Our starting design was a 76-residue helical minibinder, set against a bacterial transcriptional regulator of the PadR family.

Target sequence: MPDVSPPDVPLELLPGTVDLLVLRALVWGPLHGFAVACWVRRRTDGVLALEDAPLYKALHRLERRGDVVAEWGLSEHKRRARYYQLTPAGRARLGAEASAWRRYAAAVSRVLDPALDAALDPAPGV

Starting binder: MSFEESEEIFDSMSPEEKEEFLEEYREYYRRHGKETPSDEEKEELLEAFQSNSFSELSDEDKGYVLEAMYIVLENA

Computed backbone of the complex, before any changes:
């Protein structure tokens, strides 16, 4: 049963996952911050939502780390917003962070899986 | 801060506050040695900001406003 919460309320984002979501959104090319938020909301069918403060805090952190670069606009004549783009280091970080997340999520799922209780943990003593 | 809260703040600004807001954001990037929009691009943005509510802005201009609010209003 994947990842369904009540339909009208996004899940609270887990600490440390915002950077991963932002990096993943930028795989498709340069985006401004609002477009990143829209992409995450659409990709997760509304289950996850980035709000503006955590989003821009993450974008600025990633820029300071060298994982993204920012430029004004997409062309010399359209400098209306800052657009963020993955660097080679950012792509490498995305790969590493996605891999680590998959391992972490699988481990948590094993802890929560009641079907494993009889196989892995003996029944409580009497 | 939520996007809804950012919209409310933007829509409550006077024309003079919007001009000051845009200039503080541009000054932040100048102080950090970063490229900023040209004076012509700034004037176009200011006209859009003073003539429109947040919901009427293009997605690109919404992106500008939201990042600027983060920088100027101390969520930076």

Every structure here was predicted and every binding outcome inferred from those structures, with nothing measured.

The binder leaned mainly on its fourth helix, where L66 and Y70 lay against target Y56, E67 reached target H60, R82 and Y84, and E60 and D61 met target R80. From helix 1, binder F3 rested on target F34, while helix 2 and the following loop gathered around target W72. This design was our first lead.

## K34Y

We began with K34Y, and the predicted call was essentially no change in binding. In the loop after helix 2, the lysine had formed a salt bridge with target E63 while sitting near the like-charged R82. Tyrosine only grazed both, so lost attraction and relieved repulsion may have offset each other. It was not kept.

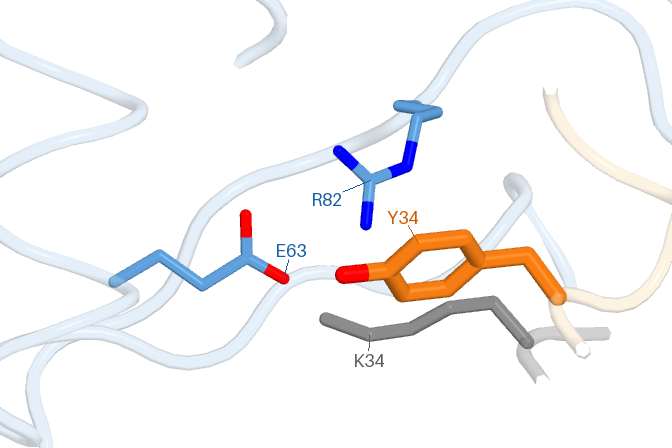
K34Y beside target E63 and R82, with the old side chain gray, the new one orange and target residues blue. In every panel, a dashed line is a polar contact in that particular model; the text goes by what most predictions agree on, which may be fewer bonds.

## S2R/E60Y

In this model, S2R/E60Y appeared to leave the binder far worse at binding. Binder S2 had been peripheral, but E60 had touched target H32 and R80 and hydrogen-bonded to Y83. The variant could not be placed reliably, and neither mutation could be singled out.

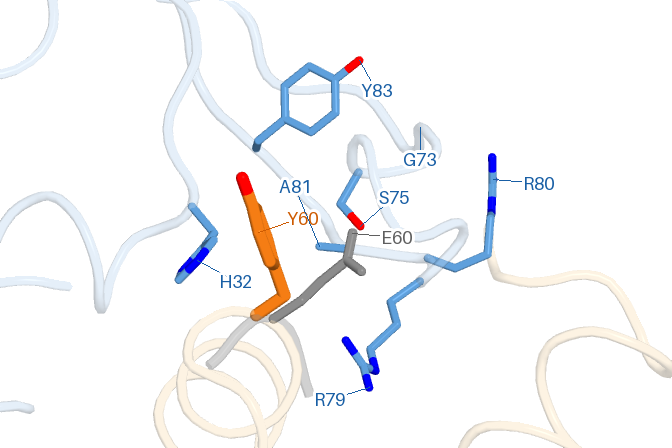
E60Y among target residues including H32, R80 and Y83.

## D61W/E67M

With D61W/E67M swapped in, the binder ended up much weaker in the prediction. Its position became uncertain, plausibly because two hydrophobic side chains could not replace helix 4's salt bridges to target R80 and R82.

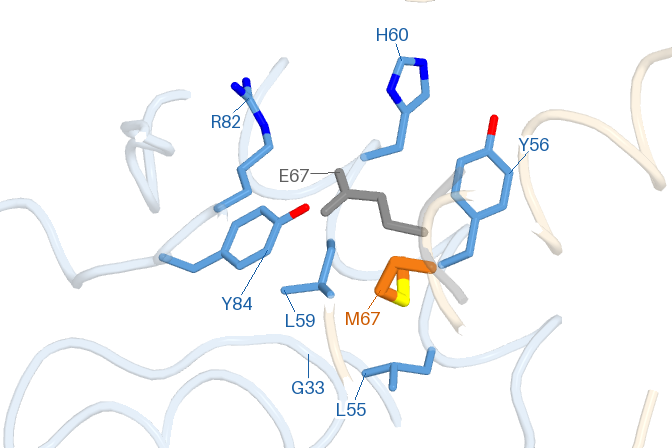
E67M near target Y56, H60, R82 and Y84.

## L66R/E67L

When the binder carried L66R/E67L, its computed affinity fell sharply, and no dependable pose emerged. Arginine put a charge where leucine had lain against target F34 and Y56, while the new leucine at 67 could not supply glutamate's hydrogen bonds. Either could have hurt.

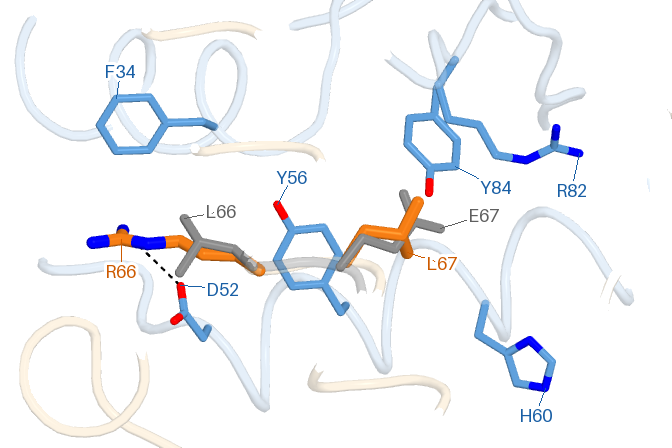
L66R/E67L with target F34, Y56, H60, R82 and Y84.

## D61K/L66K

Next came D61K/L66K, predicted to bind far more loosely than the current lead. The placement was unresolved, but lysine at 61 might repel target R80, and lysine at 66 again put a charge in place of a hydrophobic contact.

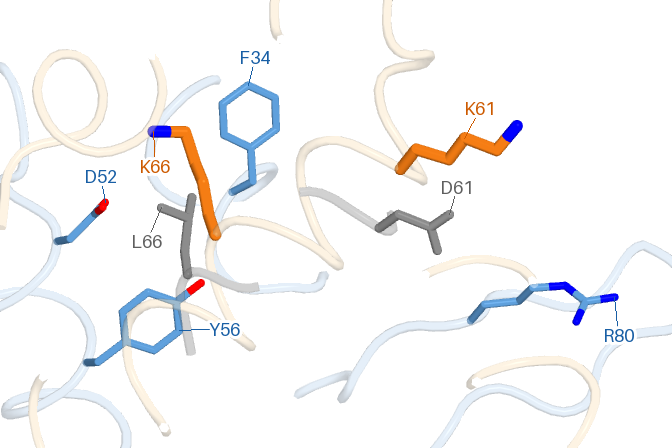
D61K/L66K with target F34, D52, Y56 and R80.

## D59Y/Y70E

For D59Y/Y70E, the predicted call was greatly reduced binding. Binder D59 had touched target F34, and Y70 had spread across target Y56, K57 and H60. Losing that broad ring may have mattered, though there was no trustworthy pose to check.

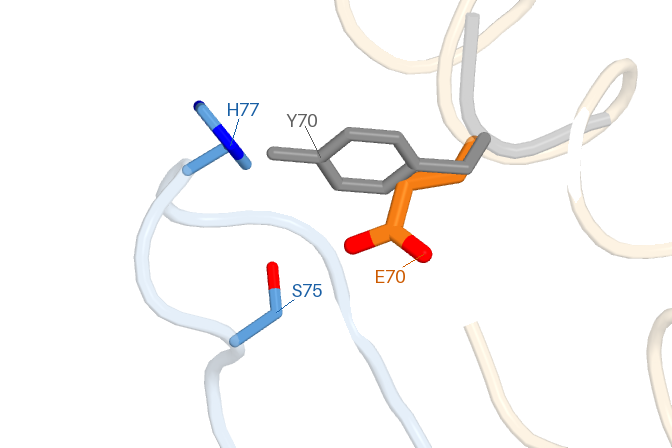
Y70E near target S75 and H77, with the old binder laid onto the new pose.

## D61Y

In this model, D61Y alone appeared to make the binder worse at binding. Tyrosine could not keep the salt bridge to target R80, and the binder's placement became unclear, suggesting that the negative charge was useful. The starting design remained the current lead.

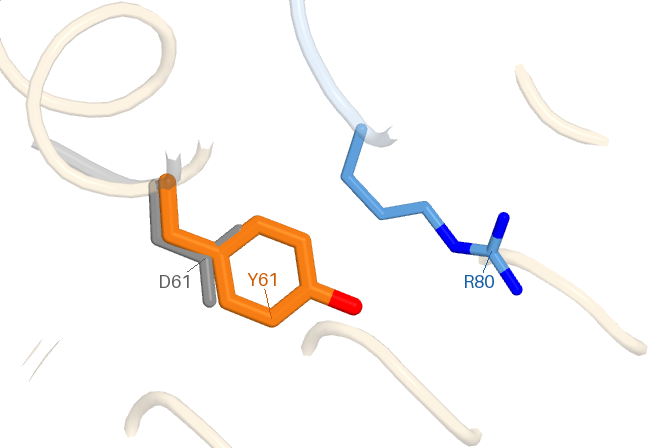
D61Y beside target R80.

## G63D

Swapping in G63D gave a stronger predicted binder. This helix 4 glycine had scarcely reached the target. Aspartate nestled against target H32, F34 and A81 and hydrogen-bonded to Y56 and the backbone of G33 and F34. Backbone NH groups are good partners for a carboxylate, which probably outweighed some contacts lost elsewhere. This variant became the current lead.

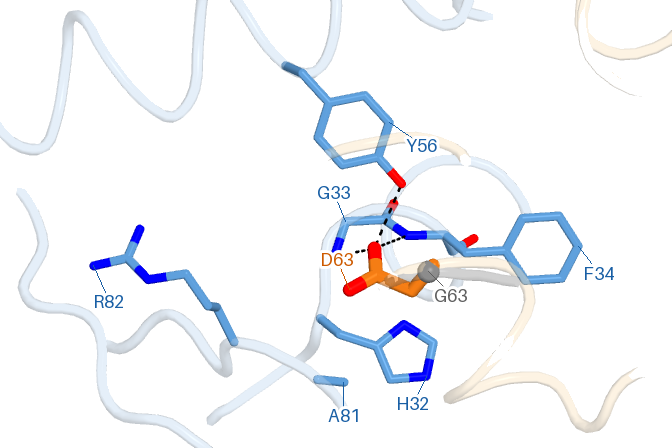
G63D with target H32, G33, F34, Y56 and A81.

## A48V/Y70F

With A48V/Y70F, expected affinity held about steady, and the pair was not kept. Position 48, in helix 3, still only brushed target R80. Phenylalanine at 70 preserved the contacts with target A53, Y56, K57 and H60, suggesting that the ring mattered more than its hydroxyl.

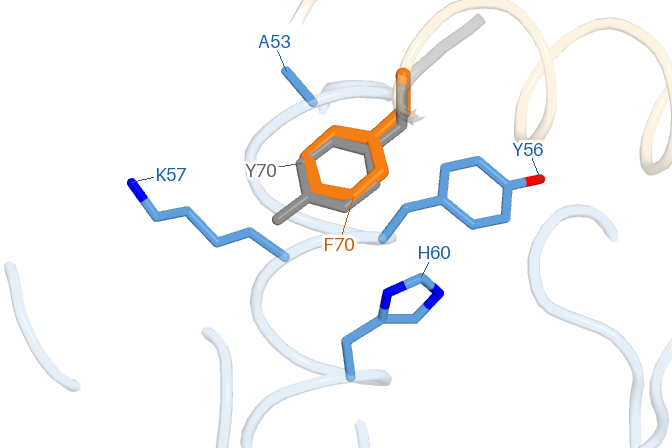
Y70F against target A53, Y56, K57 and H60.

## S6A/K42L

The next variant, S6A/K42L, was modelled as a tighter binder than the current lead, and replaced it. In helix 1, alanine gave up a hydrogen bond to target D52, while position 42 in helix 3 had no lasting target contact before or after. Target W72 gained a hydrogen bond with binder E41 and lost one with E35. These contacts did not readily explain the gain.

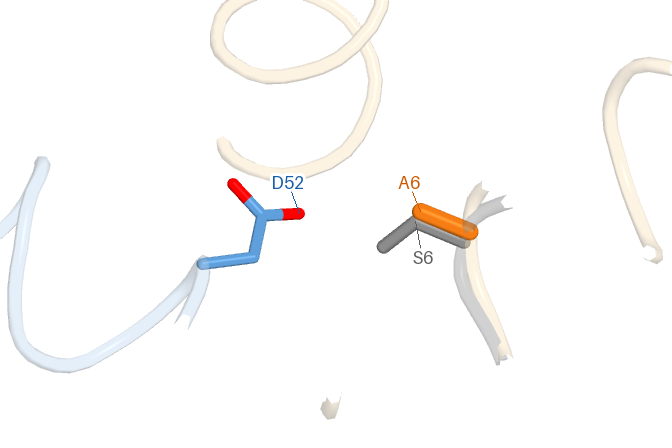
S6A beside target D52.

## E60Q

We then looked at E60Q, and the prediction was much poorer binding. Glutamine kept the contacts with target A81 and Y83 and added a hydrogen bond to the backbone of R79, but binder D61 lost its salt bridge to target R80. Negative charge may matter beside this basic stretch, since even a similarly shaped neutral residue fell short.

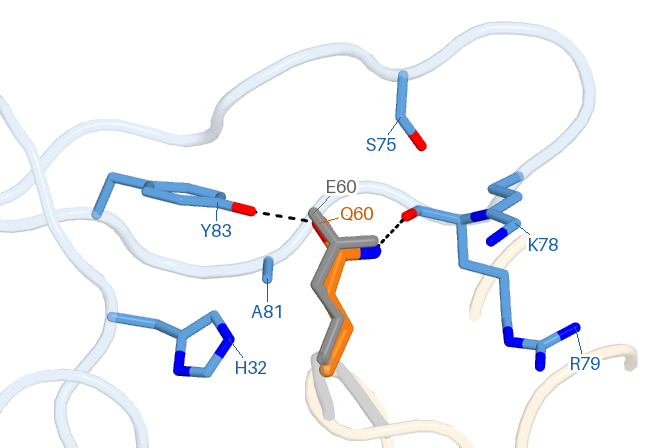
E60Q with target K78, R79, A81 and Y83.

## S2N/D63I

In this model, S2N/D63I left the binder far worse at binding, with no settled pose. Binder S2 had hardly touched the target, so the likelier cause was isoleucine's inability to make the side-chain hydrogen bonds of D63, though that was not tested alone.

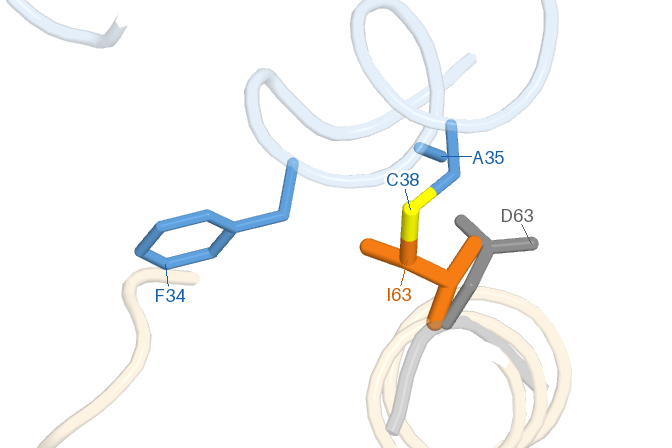
D63I near target F34, A35 and C38, with the old binder overlaid on the new pose.

## E67L/Y70E

Once E67L/Y70E went in, the binder came out much weaker in the computation and could not be positioned with confidence. The pair removed both the carboxylate that engaged target H60, R82 and Y84 and the ring that covered Y56 and K57, probably undermining this end of helix 4.

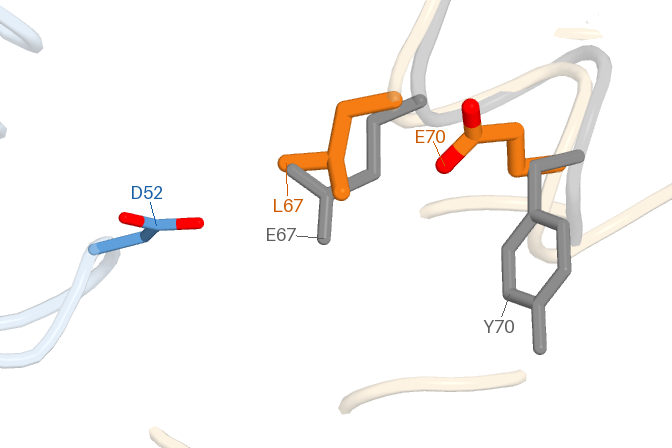
E67L/Y70E and target D52, with the old binder superimposed on the new pose.

## E44Y

When the binder carried E44Y, its predicted affinity fell. The helix 3 glutamate had only skimmed target R80, whereas tyrosine lay against it and formed a hydrogen bond. Meanwhile, target W72 traded its hydrogen bond with binder E41 for one with E35. The contacts gave no clear reason for the decline.

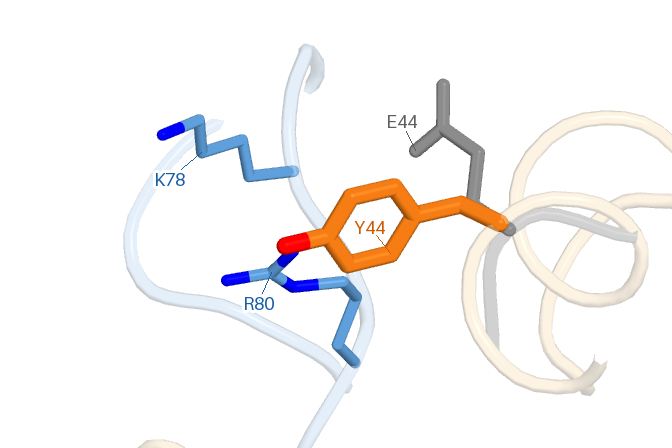
E44Y beside target K78 and R80.

## F21L/E43D

Then it was F21L/E43D, predicted to bind far more tightly than the current lead. Neither position, in helices 2 and 3 respectively, held a consistent target contact before or after. However, binder E44 and E60 gained backbone-mediated hydrogen bonds with target R80. The helices may have settled differently, though the contribution of each mutation was unknown. Both were carried forward.

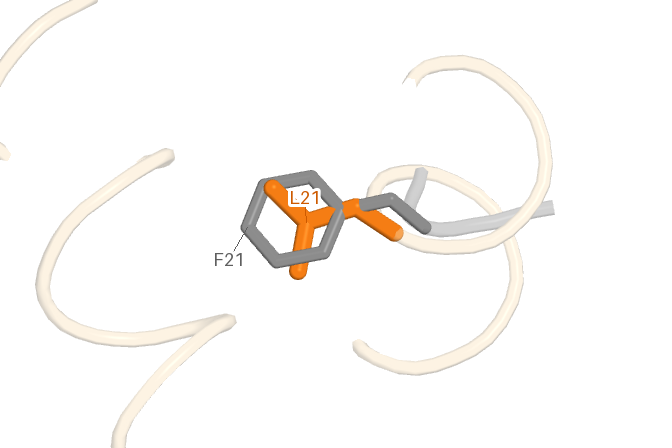
F21L, with no target residue close enough to be drawn.

## K34I

For K34I, the predicted call was a large loss of binding. The salt bridge to target E63 disappeared, as did links from binder E41 and E44 to target W72, R79 and R80. Tyrosine had been tolerated here in the starting design, so charge alone seemed an incomplete explanation. Isoleucine's branched shape or the changed background may have contributed.

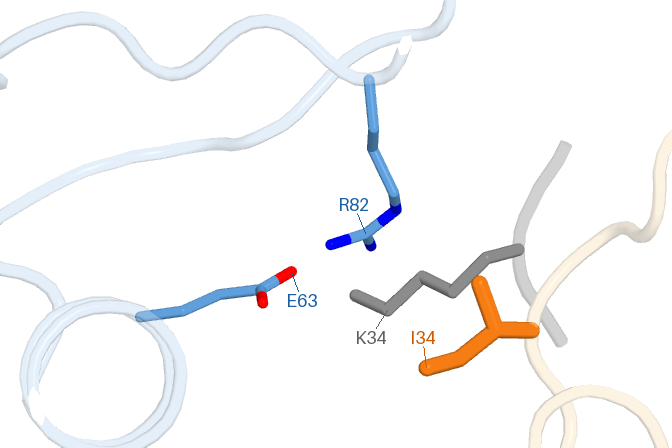
K34I near target E63 and R82.

## M1L

In this model, M1L appeared to make the binder much worse at binding. The terminal residue kept its backbone hydrogen bond with target D52, so nothing local explained the drop. Farther away, despite some new contacts, helix 3 lost the same links as with K34I.

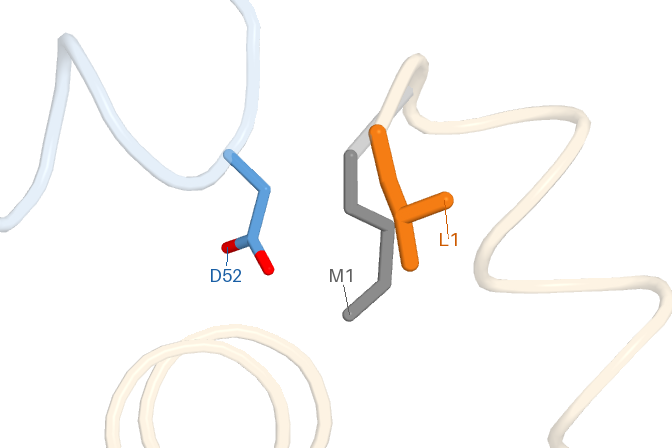
M1L beside target D52.

## E60W/E74W

Putting in E60W/E74W produced a weaker predicted binder. Tryptophan at 60 rested on target R79 but gave up glutamate's hydrogen bonds to R80 and Y83. At 74, near the end of helix 4, a new contact with target A53 apparently did not compensate.

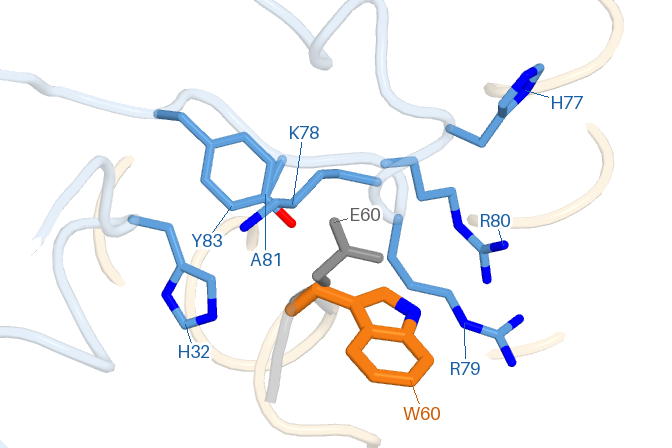
E60W among target K78, R79, R80, A81 and Y83.

## L66F/E67Y

With L66F/E67Y, modelled affinity dropped steeply, leaving no reliable pose. Binder L66 had fitted against target F34, D52 and Y56, and E67 had hydrogen-bonded to target H60 and Y84. Two larger rings may have crowded this patch.

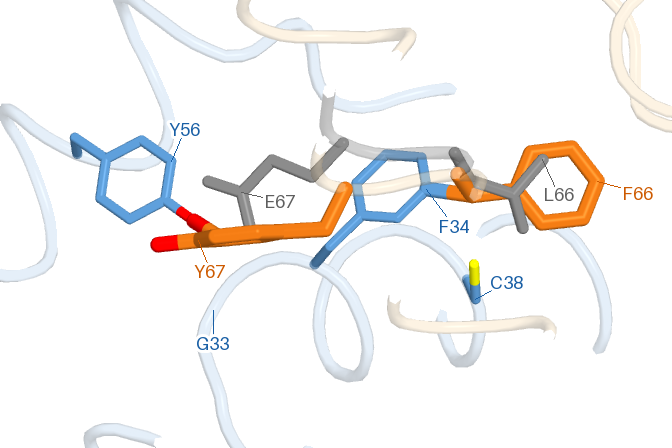
L66F/E67Y near target G33, F34, C38 and Y56, with the old binder laid onto the new pose.

## The design and its target

The best design was the F21L/E43D variant, which also carried G63D and S6A/K42L. It had a confidently modelled interface and was predicted to bind far better than the start.

Final binder: MSFEEAEEIFDSMSPEEKEELLEEYREYYRRHGKETPSDEELDELLEAFQSNSFSELSDEDKDYVLEAMYIVLENA

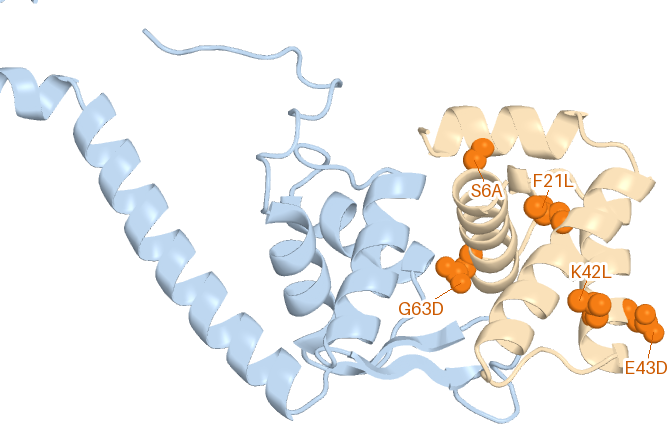
The final complex, with the target pale blue, the binder pale orange and side chains that differ from the start as orange spheres.

So what did this target want? The predictions favored acidic residues along binder helix 4: E60 and D61 by target R80, D63 against the backbone of target G33 and F34, and E67 toward target H60 and Y84. They also favored keeping hydrophobic cover over target F34 and Y56, supplied by binder F3, L66 and an aromatic ring at 70, although F3 was never varied and positions 66, 67 and 70 changed only in pairs.

Around that core, the favored binder retained M1, K34 facing target E63, and E41 and E44 reaching target W72, R79 and R80. Mutations away from the interface were also worth exploring. The predictions argued against neutralizing or reversing the acids on helix 4's binding face, putting charge or bulk at 66, and assuming that an added contact or a conservative swap would be harmless.